# Swapping side chains on a minibinder against a Planotetraspora luciferase domain-containing protein

The target was a luciferase domain-containing protein from Planotetraspora.

Target sequence: MSVSGIARQSMASRVLKQLETWPECRTGTAVCGSGAGVSVGARQILHLHTGNEAELWLTVPLIERMRPALESAQQVALEPHRDWIGIRLDTEDDADLLVALFSLAIRTHDEAEPEPEMSECLAG

Starting binder sequence: MKEEFLKRYDEIEEELNIFKSILENIGDKLSKETKNEIKQKIKSGFAASIYMLKQSKSDEVWDRGVELLSKMWIVYAML

Co-folded model of the target and the binder:
Amino acid sequence: MSVSGIARQSMASRVLKQLETWPECRTGTAVCGSGAGVSVGARQILHLHTGNEAELWLTVPLIERMRPALESAQQVALEPHRDWIGIRLDTEDDADLLVALFSLAIRTHDEAEPEPEMSECLAG
Amino acid sequence: MKEEFLKRYDEIEEELNIFKSILENIGDKLSKETKNEIKQKIKSGFAASIYMLKQSKSDEVWDRGVELLSKMWIVYAML
Repeated sequence: MSVSGIARQSMASRVLKQLETWPECRTGTAVCGSGAGVSVGARQILHLHTGNEAELWLTVPLIERMRPALESAQQVALEPHRDWIGIRLDTEDDADLLVALFSLAIRTHDEAEPEPEMSECLAG
Repeated sequence: MKEEFLKRYDEIEEELNIFKSILENIGDKLSKETKNEIKQKIKSGFAASIYMLKQSKSDEVWDRGVELLSKMWIVYAML
């Protein structure tokens, strides 16, 4: 087992532990089957994968508002026409950034209906 | 509470504008120690934003949070 595998799991665990204390949040297994998921209301909006890679559902309008910032960050992966972003969690700063983005995302999913066509993983 | 949070956002933004100006004009001349001090100040801004977003359901606080977090991120990336 590599040291980097353990460290990356620690960052995802740190985020999960922090978000578990938030009353809006419900934690569980990611619907894709890879790692943990964090739900707000009817939607699981955050996936914390075992490789310390996260996916966060921001919605297209929020992505467009933040696009210059998101494009400036090495750890952030954007795909055309996708309302999820990828974030690599290599450092505690990456984890802090993810939590800040998550705090914005809560409002974009408030009262939203469940995703009608759920998949096991949204990375593609 | 909303007015307090918006004032706090104003204070953070004023500081970020100063950091952005410093980095744009003399960033390549700043020591590693000075850049780290700026990093720590921006990290405090992240923490304050998370706190205020958790405490408020105000649309205005949320809108300011989007703009301010975007600016914090851009300035952070300049370091």

All structures and outcomes described here were computed, not measured in experiments.

## W62Q

When W62Q was modeled, the complex was destabilized. The binder's Trp62, on helix 3, had rested against target Leu62, Leu104, Arg107 and Thr108 and hydrogen-bonded to the Leu104 backbone. Glutamine offered only a hydrogen bond to Arg107, and the binder shifted, suggesting that the large ring had anchored it. The starting design remained the parent, the best so far and the basis for the next mutant.

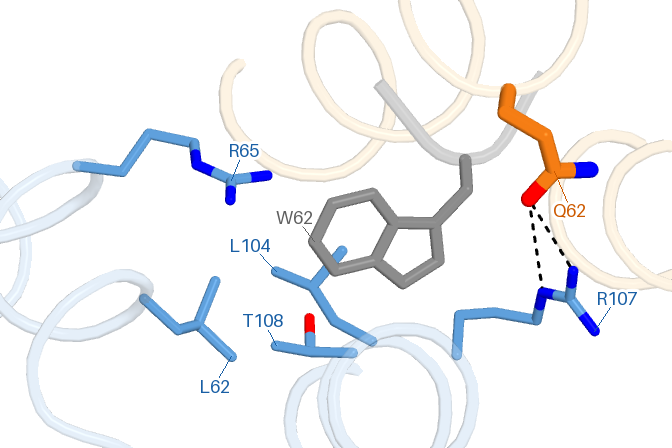
W62Q beside target Leu62, Arg65, Leu104, Arg107 and Thr108, with the old side chain gray, the new one orange and target residues blue. Dashes in these pictures mark polar contacts in a single prediction; the text follows the consensus of the predictions, so the two can differ.

## S58D

When S58D was introduced, the predicted complex was about as tight as before. In the binder loop preceding helix 3, Ser58 had made a backbone hydrogen bond to target Arg107, which aspartate merely grazed. That bond appeared dispensable, and the parent was kept.

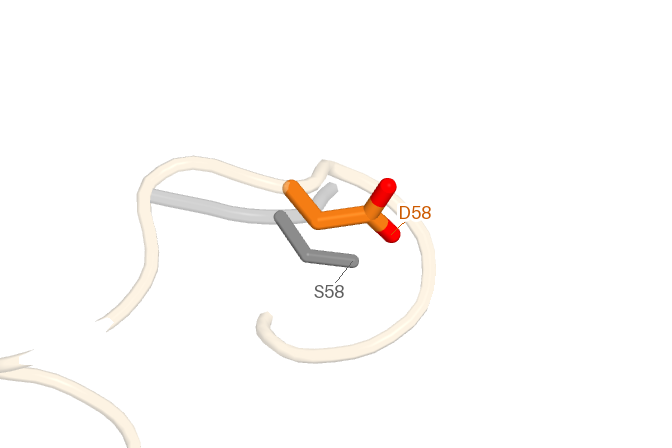
S58D, with no target residue near enough to be drawn.

## D63E

What D63E produced was essentially unaltered predicted binding. Both acids formed a salt bridge from binder helix 3 to target Arg65, so the longer reach of glutamate apparently added nothing. Asp63 stayed.

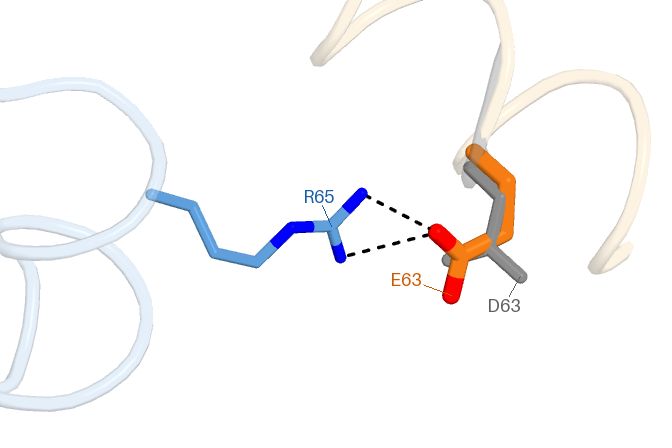
D63E beside target Arg65.

## L53Y/S58E

With L53Y/S58E, the binder's modeled hold on the target hardly changed. Leu53, on binder helix 2, had lain against target Ser103 and Leu104, whereas tyrosine only skimmed Ser103 and Arg107. The binder loop also lost its backbone hydrogen bonds to Arg107. New salt bridges, from binder Lys43 and Lys54 to target Asp96 and Glu24 respectively, may have compensated. Neither swap was carried forward.

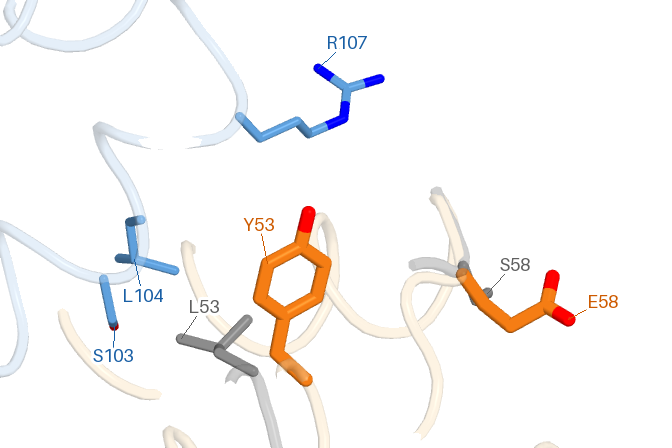
L53Y/S58E with target Ser103, Leu104 and Arg107.

## F46K/D63Y

F46K/D63Y was predicted to reduce affinity sharply. In the parent, Phe46 on helix 2 had touched target Leu97, and Asp63 had paired with target Arg65. The mutant could not be placed reliably on the target, leaving its contacts unknown. Putting a charge by a nonpolar patch and removing a salt bridge could each have hurt, but their effects could not be separated. Both swaps were dropped.

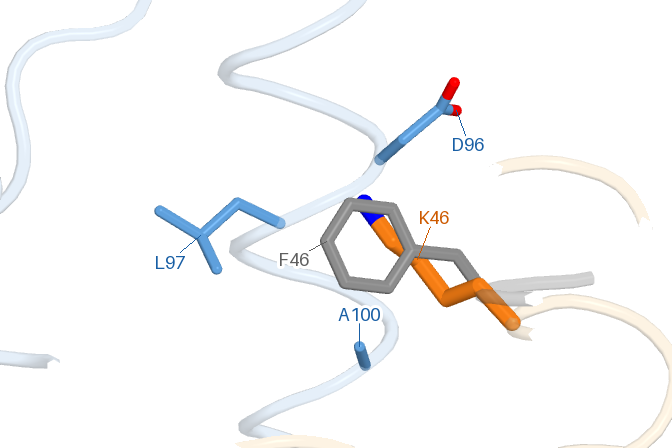
F46K with target Asp96, Leu97 and Ala100.

## L53A

With L53A in place, the target was engaged in the model about as well as by the parent. Alanine gave up most of leucine's contact with target Ser103 and Leu104. Perhaps offsetting this, binder Lys43 gained a salt bridge to target Asp96, and binder Leu69 reached target Met66 and Leu101. The parent stood.

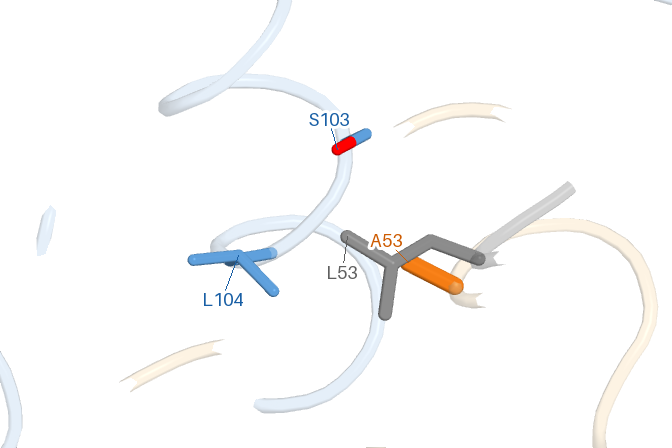
L53A beside target Ser103 and Leu104.

## L53N

When L53N was modeled, the complex was stabilized. Asparagine gave up leucine's packing against target Leu104 but stayed against Ser103 and hydrogen-bonded to it, as a hydrocarbon side chain cannot. Binder Ser58 lost its bond to target Arg107. Binder Lys43 and Leu69 gained the same contacts as in the neutral alanine mutant, making the polar match with Ser103 the likelier source of the benefit. This mutant became the parent.

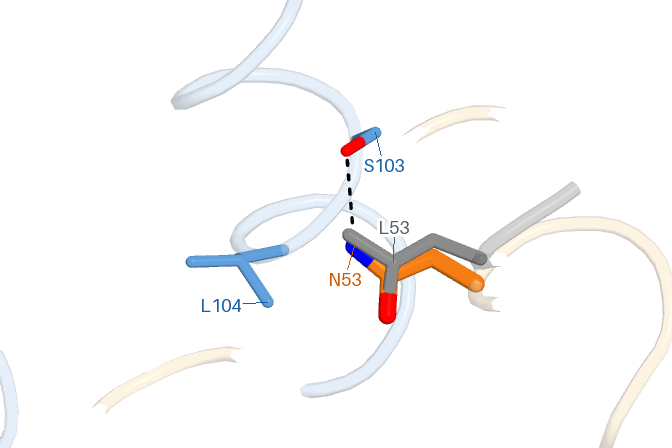
L53N beside target Ser103 and Leu104.

## D59W

When D59W was introduced, the computed complex was neither clearly tighter nor weaker. In this parent, Asp59 at the start of helix 3 made only glancing contact with target Arg107. Tryptophan lay against that arginine, but the added contact brought no evident advantage and the swap was not kept.

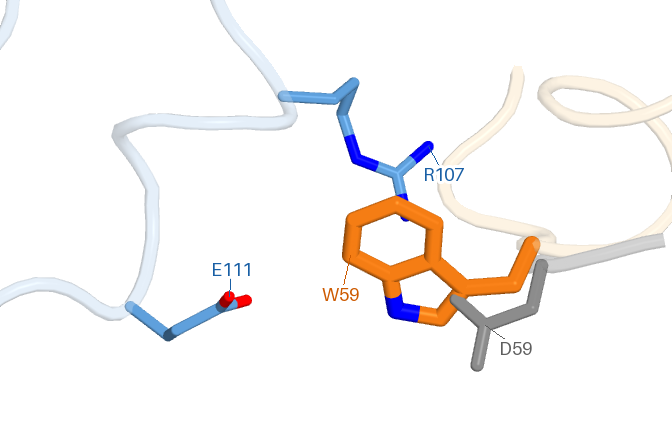
D59W with target Arg107 and Glu111.

## L69N

L69N produced tighter predicted binding. Leu69, on binder helix 3, had nestled among target Met66, Ala100, Leu101 and Leu104, and asparagine retained only Leu104. The contacts did not explain the gain, since losing nonpolar packing usually carries a cost. The swap joined L53N in the parent.

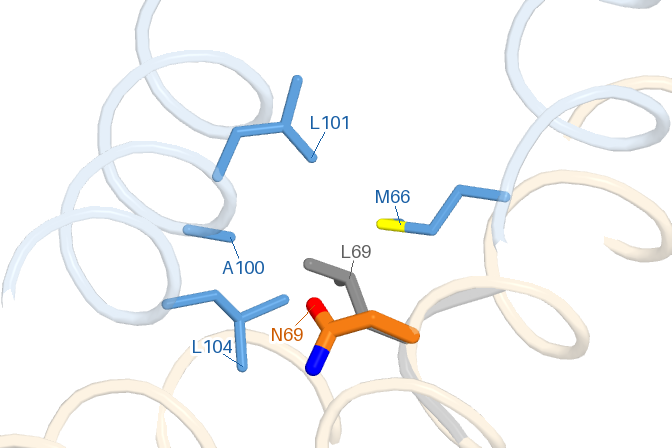
L69N with target Met66, Ala100, Leu101 and Leu104.

## W73I/Y76F

With W73I/Y76F, the binder's predicted hold tightened. On helix 3, Trp73 had spread across target Ala69, Leu70, Ala73, Val76, Leu97 and Leu101, while isoleucine touched just Ala69 and Leu97. Binder Phe76 stayed against target Asp93 without tyrosine's hydrogen bond. Elsewhere, binder Lys43 settled against target Asp96, and binder Phe46 left target Leu97.

Smaller side chains may have let the helix seat more comfortably, though neither swap could be credited alone. Both were carried into the new parent.

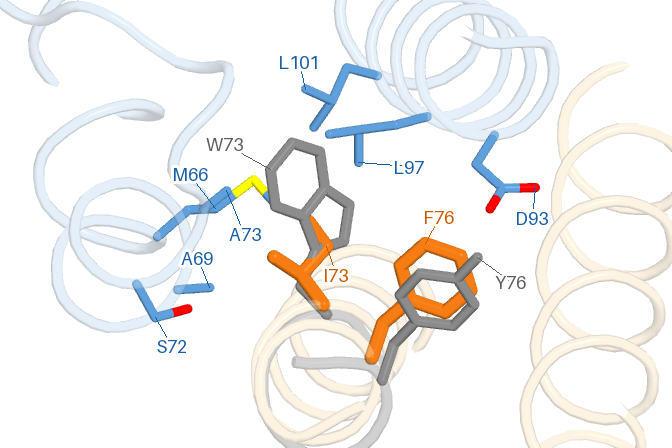
W73I/Y76F with target residues including Ala69, Ala73, Asp93, Leu97 and Leu101.

## D63E, revisited

On this parent, D63E was again predicted to be affinity-neutral. Glutamate preserved aspartate's salt bridge to target Arg65, another sign that this pairing tolerated either length. The parent was unchanged.

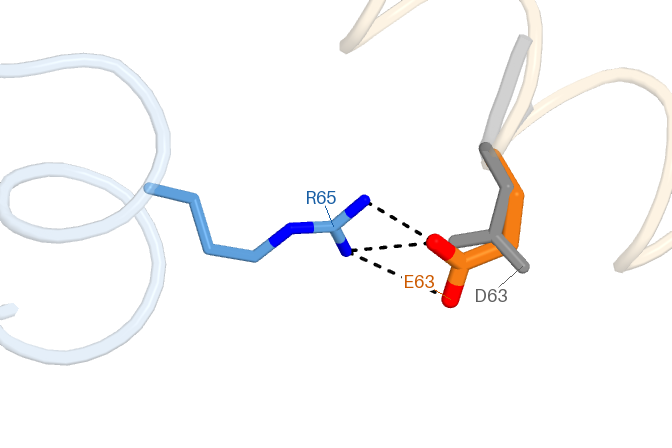
D63E with target Arg65.

## W62Y

With W62Y in place, modeled engagement of the target roughly matched the parent's. Tyrosine lost tryptophan's contacts with target Leu62 and Thr108, but lay against Leu104 and Arg107 and kept the hydrogen bond to the Leu104 backbone. Set beside the glutamine mutant, this suggested that the site suited an aromatic ring bearing a hydrogen-bond donor. The binder retained Trp62.

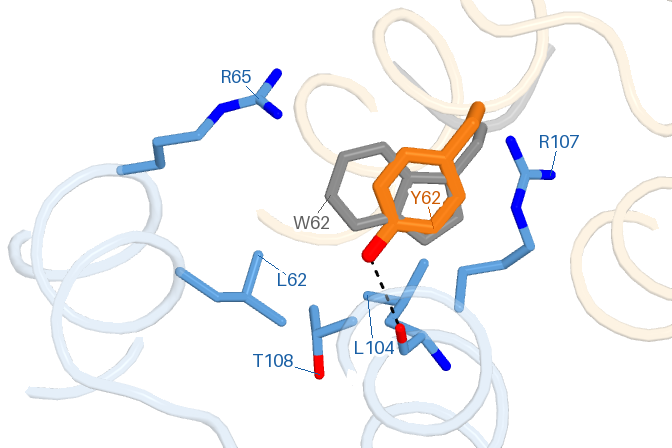
W62Y among target Leu62, Arg65, Leu104, Arg107 and Thr108.

## I50M

When I50M was modeled, the stability of the complex was largely unaffected. Like isoleucine, methionine reached from binder helix 2 to target Trp22, Val99 and Ala100, and it also touched Ser103. This mostly nonpolar patch seemed to accept either hydrophobic shape, and Ile50 stayed.

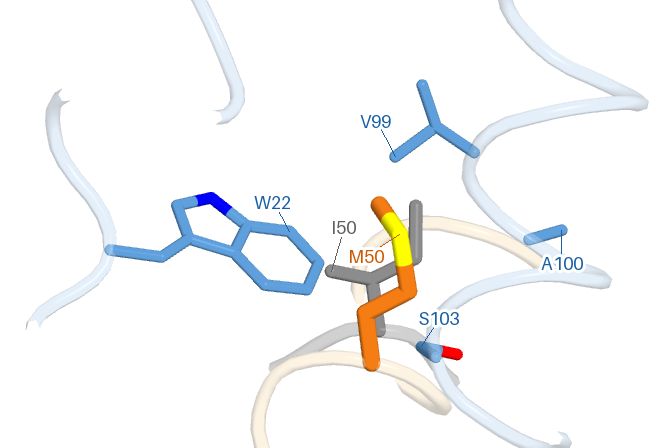
I50M with target Trp22, Val99, Ala100 and Ser103.

## M72A

When M72A was introduced, the predicted complex was about as tight as the parent's. Neither side chain at this position on binder helix 3 made lasting contact with the target, which probably explained the indifference. The swap was set aside.

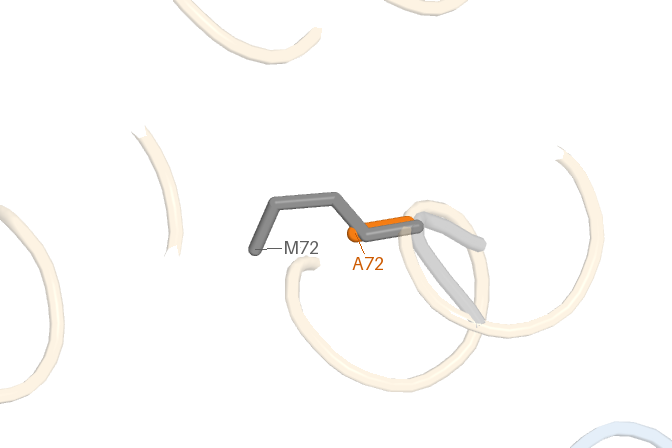
M72A, with no target residue close enough to show.

## I74V

What I74V produced was little change in computed binding. Ile74, on binder helix 3, had touched target Pro68 and Ala69. Valine, one carbon smaller, kept only Ala69, implying that the proline contact contributed little. The parent kept isoleucine.

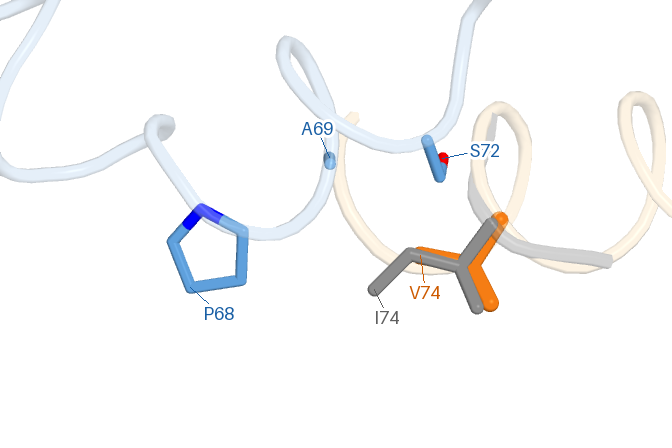
I74V beside target Pro68, Ala69 and Ser72.

## W62Y/G65A

With W62Y/G65A, the binder's expected hold remained much the same. Tyrosine made the contacts it had made as a single swap, and Ala65 on binder helix 3, like glycine, scarcely reached target Leu104. Binder Asn53 lost its hydrogen bond to target Ser103 without a clear penalty, a reason for caution about crediting that bond alone for the earlier gain. Neither swap was adopted.

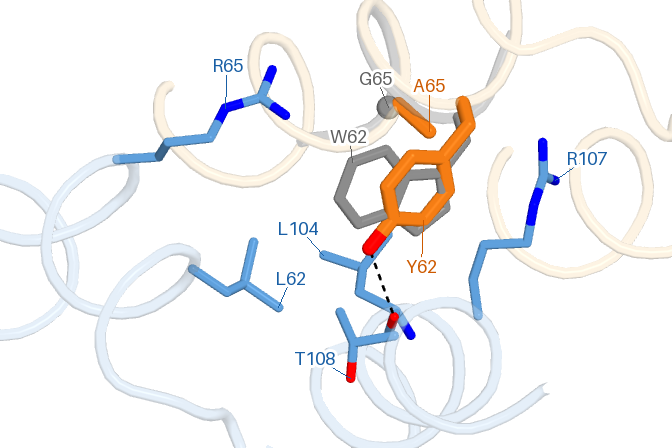
W62Y/G65A with target Leu62, Arg65, Leu104, Arg107 and Thr108.

## F46H

F46H was computed to be an affinity-reducing swap. The parent's Phe46 had pressed against target Ala100, whereas histidine only brushed Leu97 and Ala100. Binder Lys43 also lost its packing against target Asp96. The smaller, more polar ring probably covered the hydrophobic surface less well, and phenylalanine was retained.

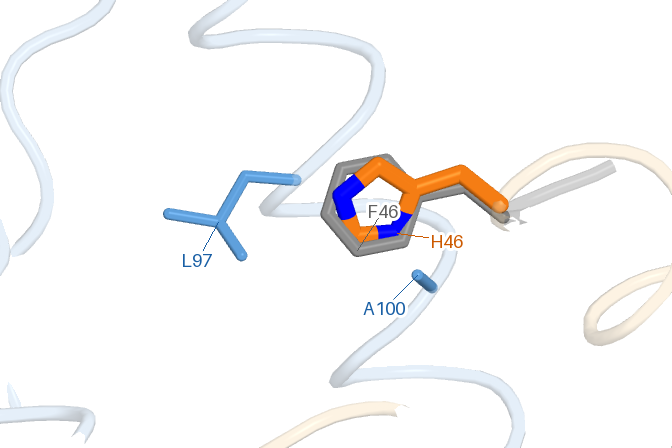
F46H beside target Leu97 and Ala100.

## K39Y

With K39Y in place, the target was predicted to be engaged about as well as by the parent. Lys39, on binder helix 2, had formed a salt bridge with target Asp93. Tyrosine hydrogen-bonded to that residue and leaned against it, apparently an even trade. The swap was not kept.

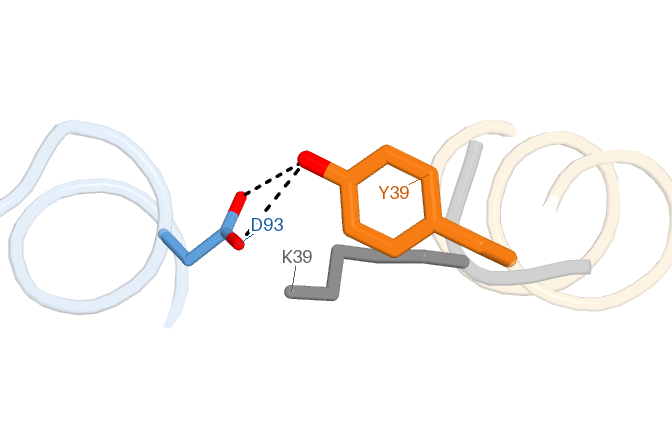
K39Y beside target Asp93.

## L53N/L69N/W73I/Y76F and what the predictions favored

The best design overall carried L53N/L69N/W73I/Y76F. It was predicted to bind far better than the starting design, with a confidently modeled interface.

Final binder sequence: MKEEFLKRYDEIEEELNIFKSILENIGDKLSKETKNEIKQKIKSGFAASIYMNKQSKSDEVWDRGVELNSKMIIVFAML

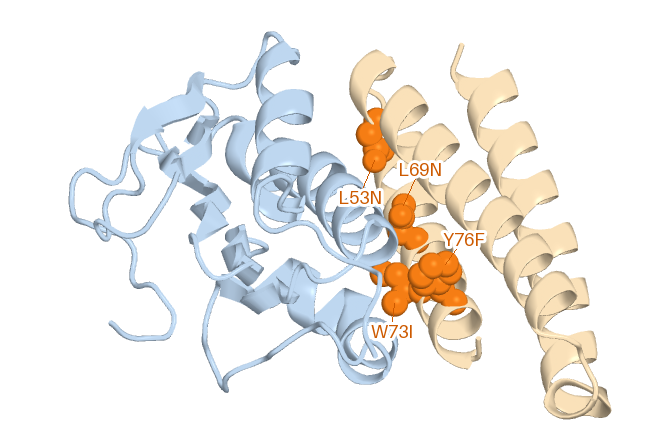
The whole final complex, with the target pale blue, the binder pale orange and the side chains of L53N/L69N/W73I/Y76F as orange spheres.

The predictions favored a binder that laid helices 2 and 3 across the target's nonpolar helical surface, with the clearest demands at two aromatic positions. Binder position 46 suited phenylalanine near target Ala100, and position 62 suited tryptophan or tyrosine, hydrogen-bonded to the backbone of target Leu104. Isoleucine or methionine served at binder position 50, and isoleucine or valine at 74. Binder Val66, never varied, covered target Leu62, Arg65 and Met66.

Complementary charges bordered this core. Binder Lys39 and Lys43 met the acidic patch of target Asp93 and Asp96, while binder Asp59 and Asp63 paired with target Arg107 and Arg65, respectively. Tyrosine at binder position 39, tryptophan at 59 and glutamate at 63 were tolerated without gain.

More contact did not reliably mean better predicted binding. The models preferred asparagine at binder position 53, beside target Ser103, and at binder position 69, along with the smaller Ile73 and Phe76 as a pair. They argued against glutamine at binder position 62, histidine at 46, and lysine at 46 combined with tyrosine at 63.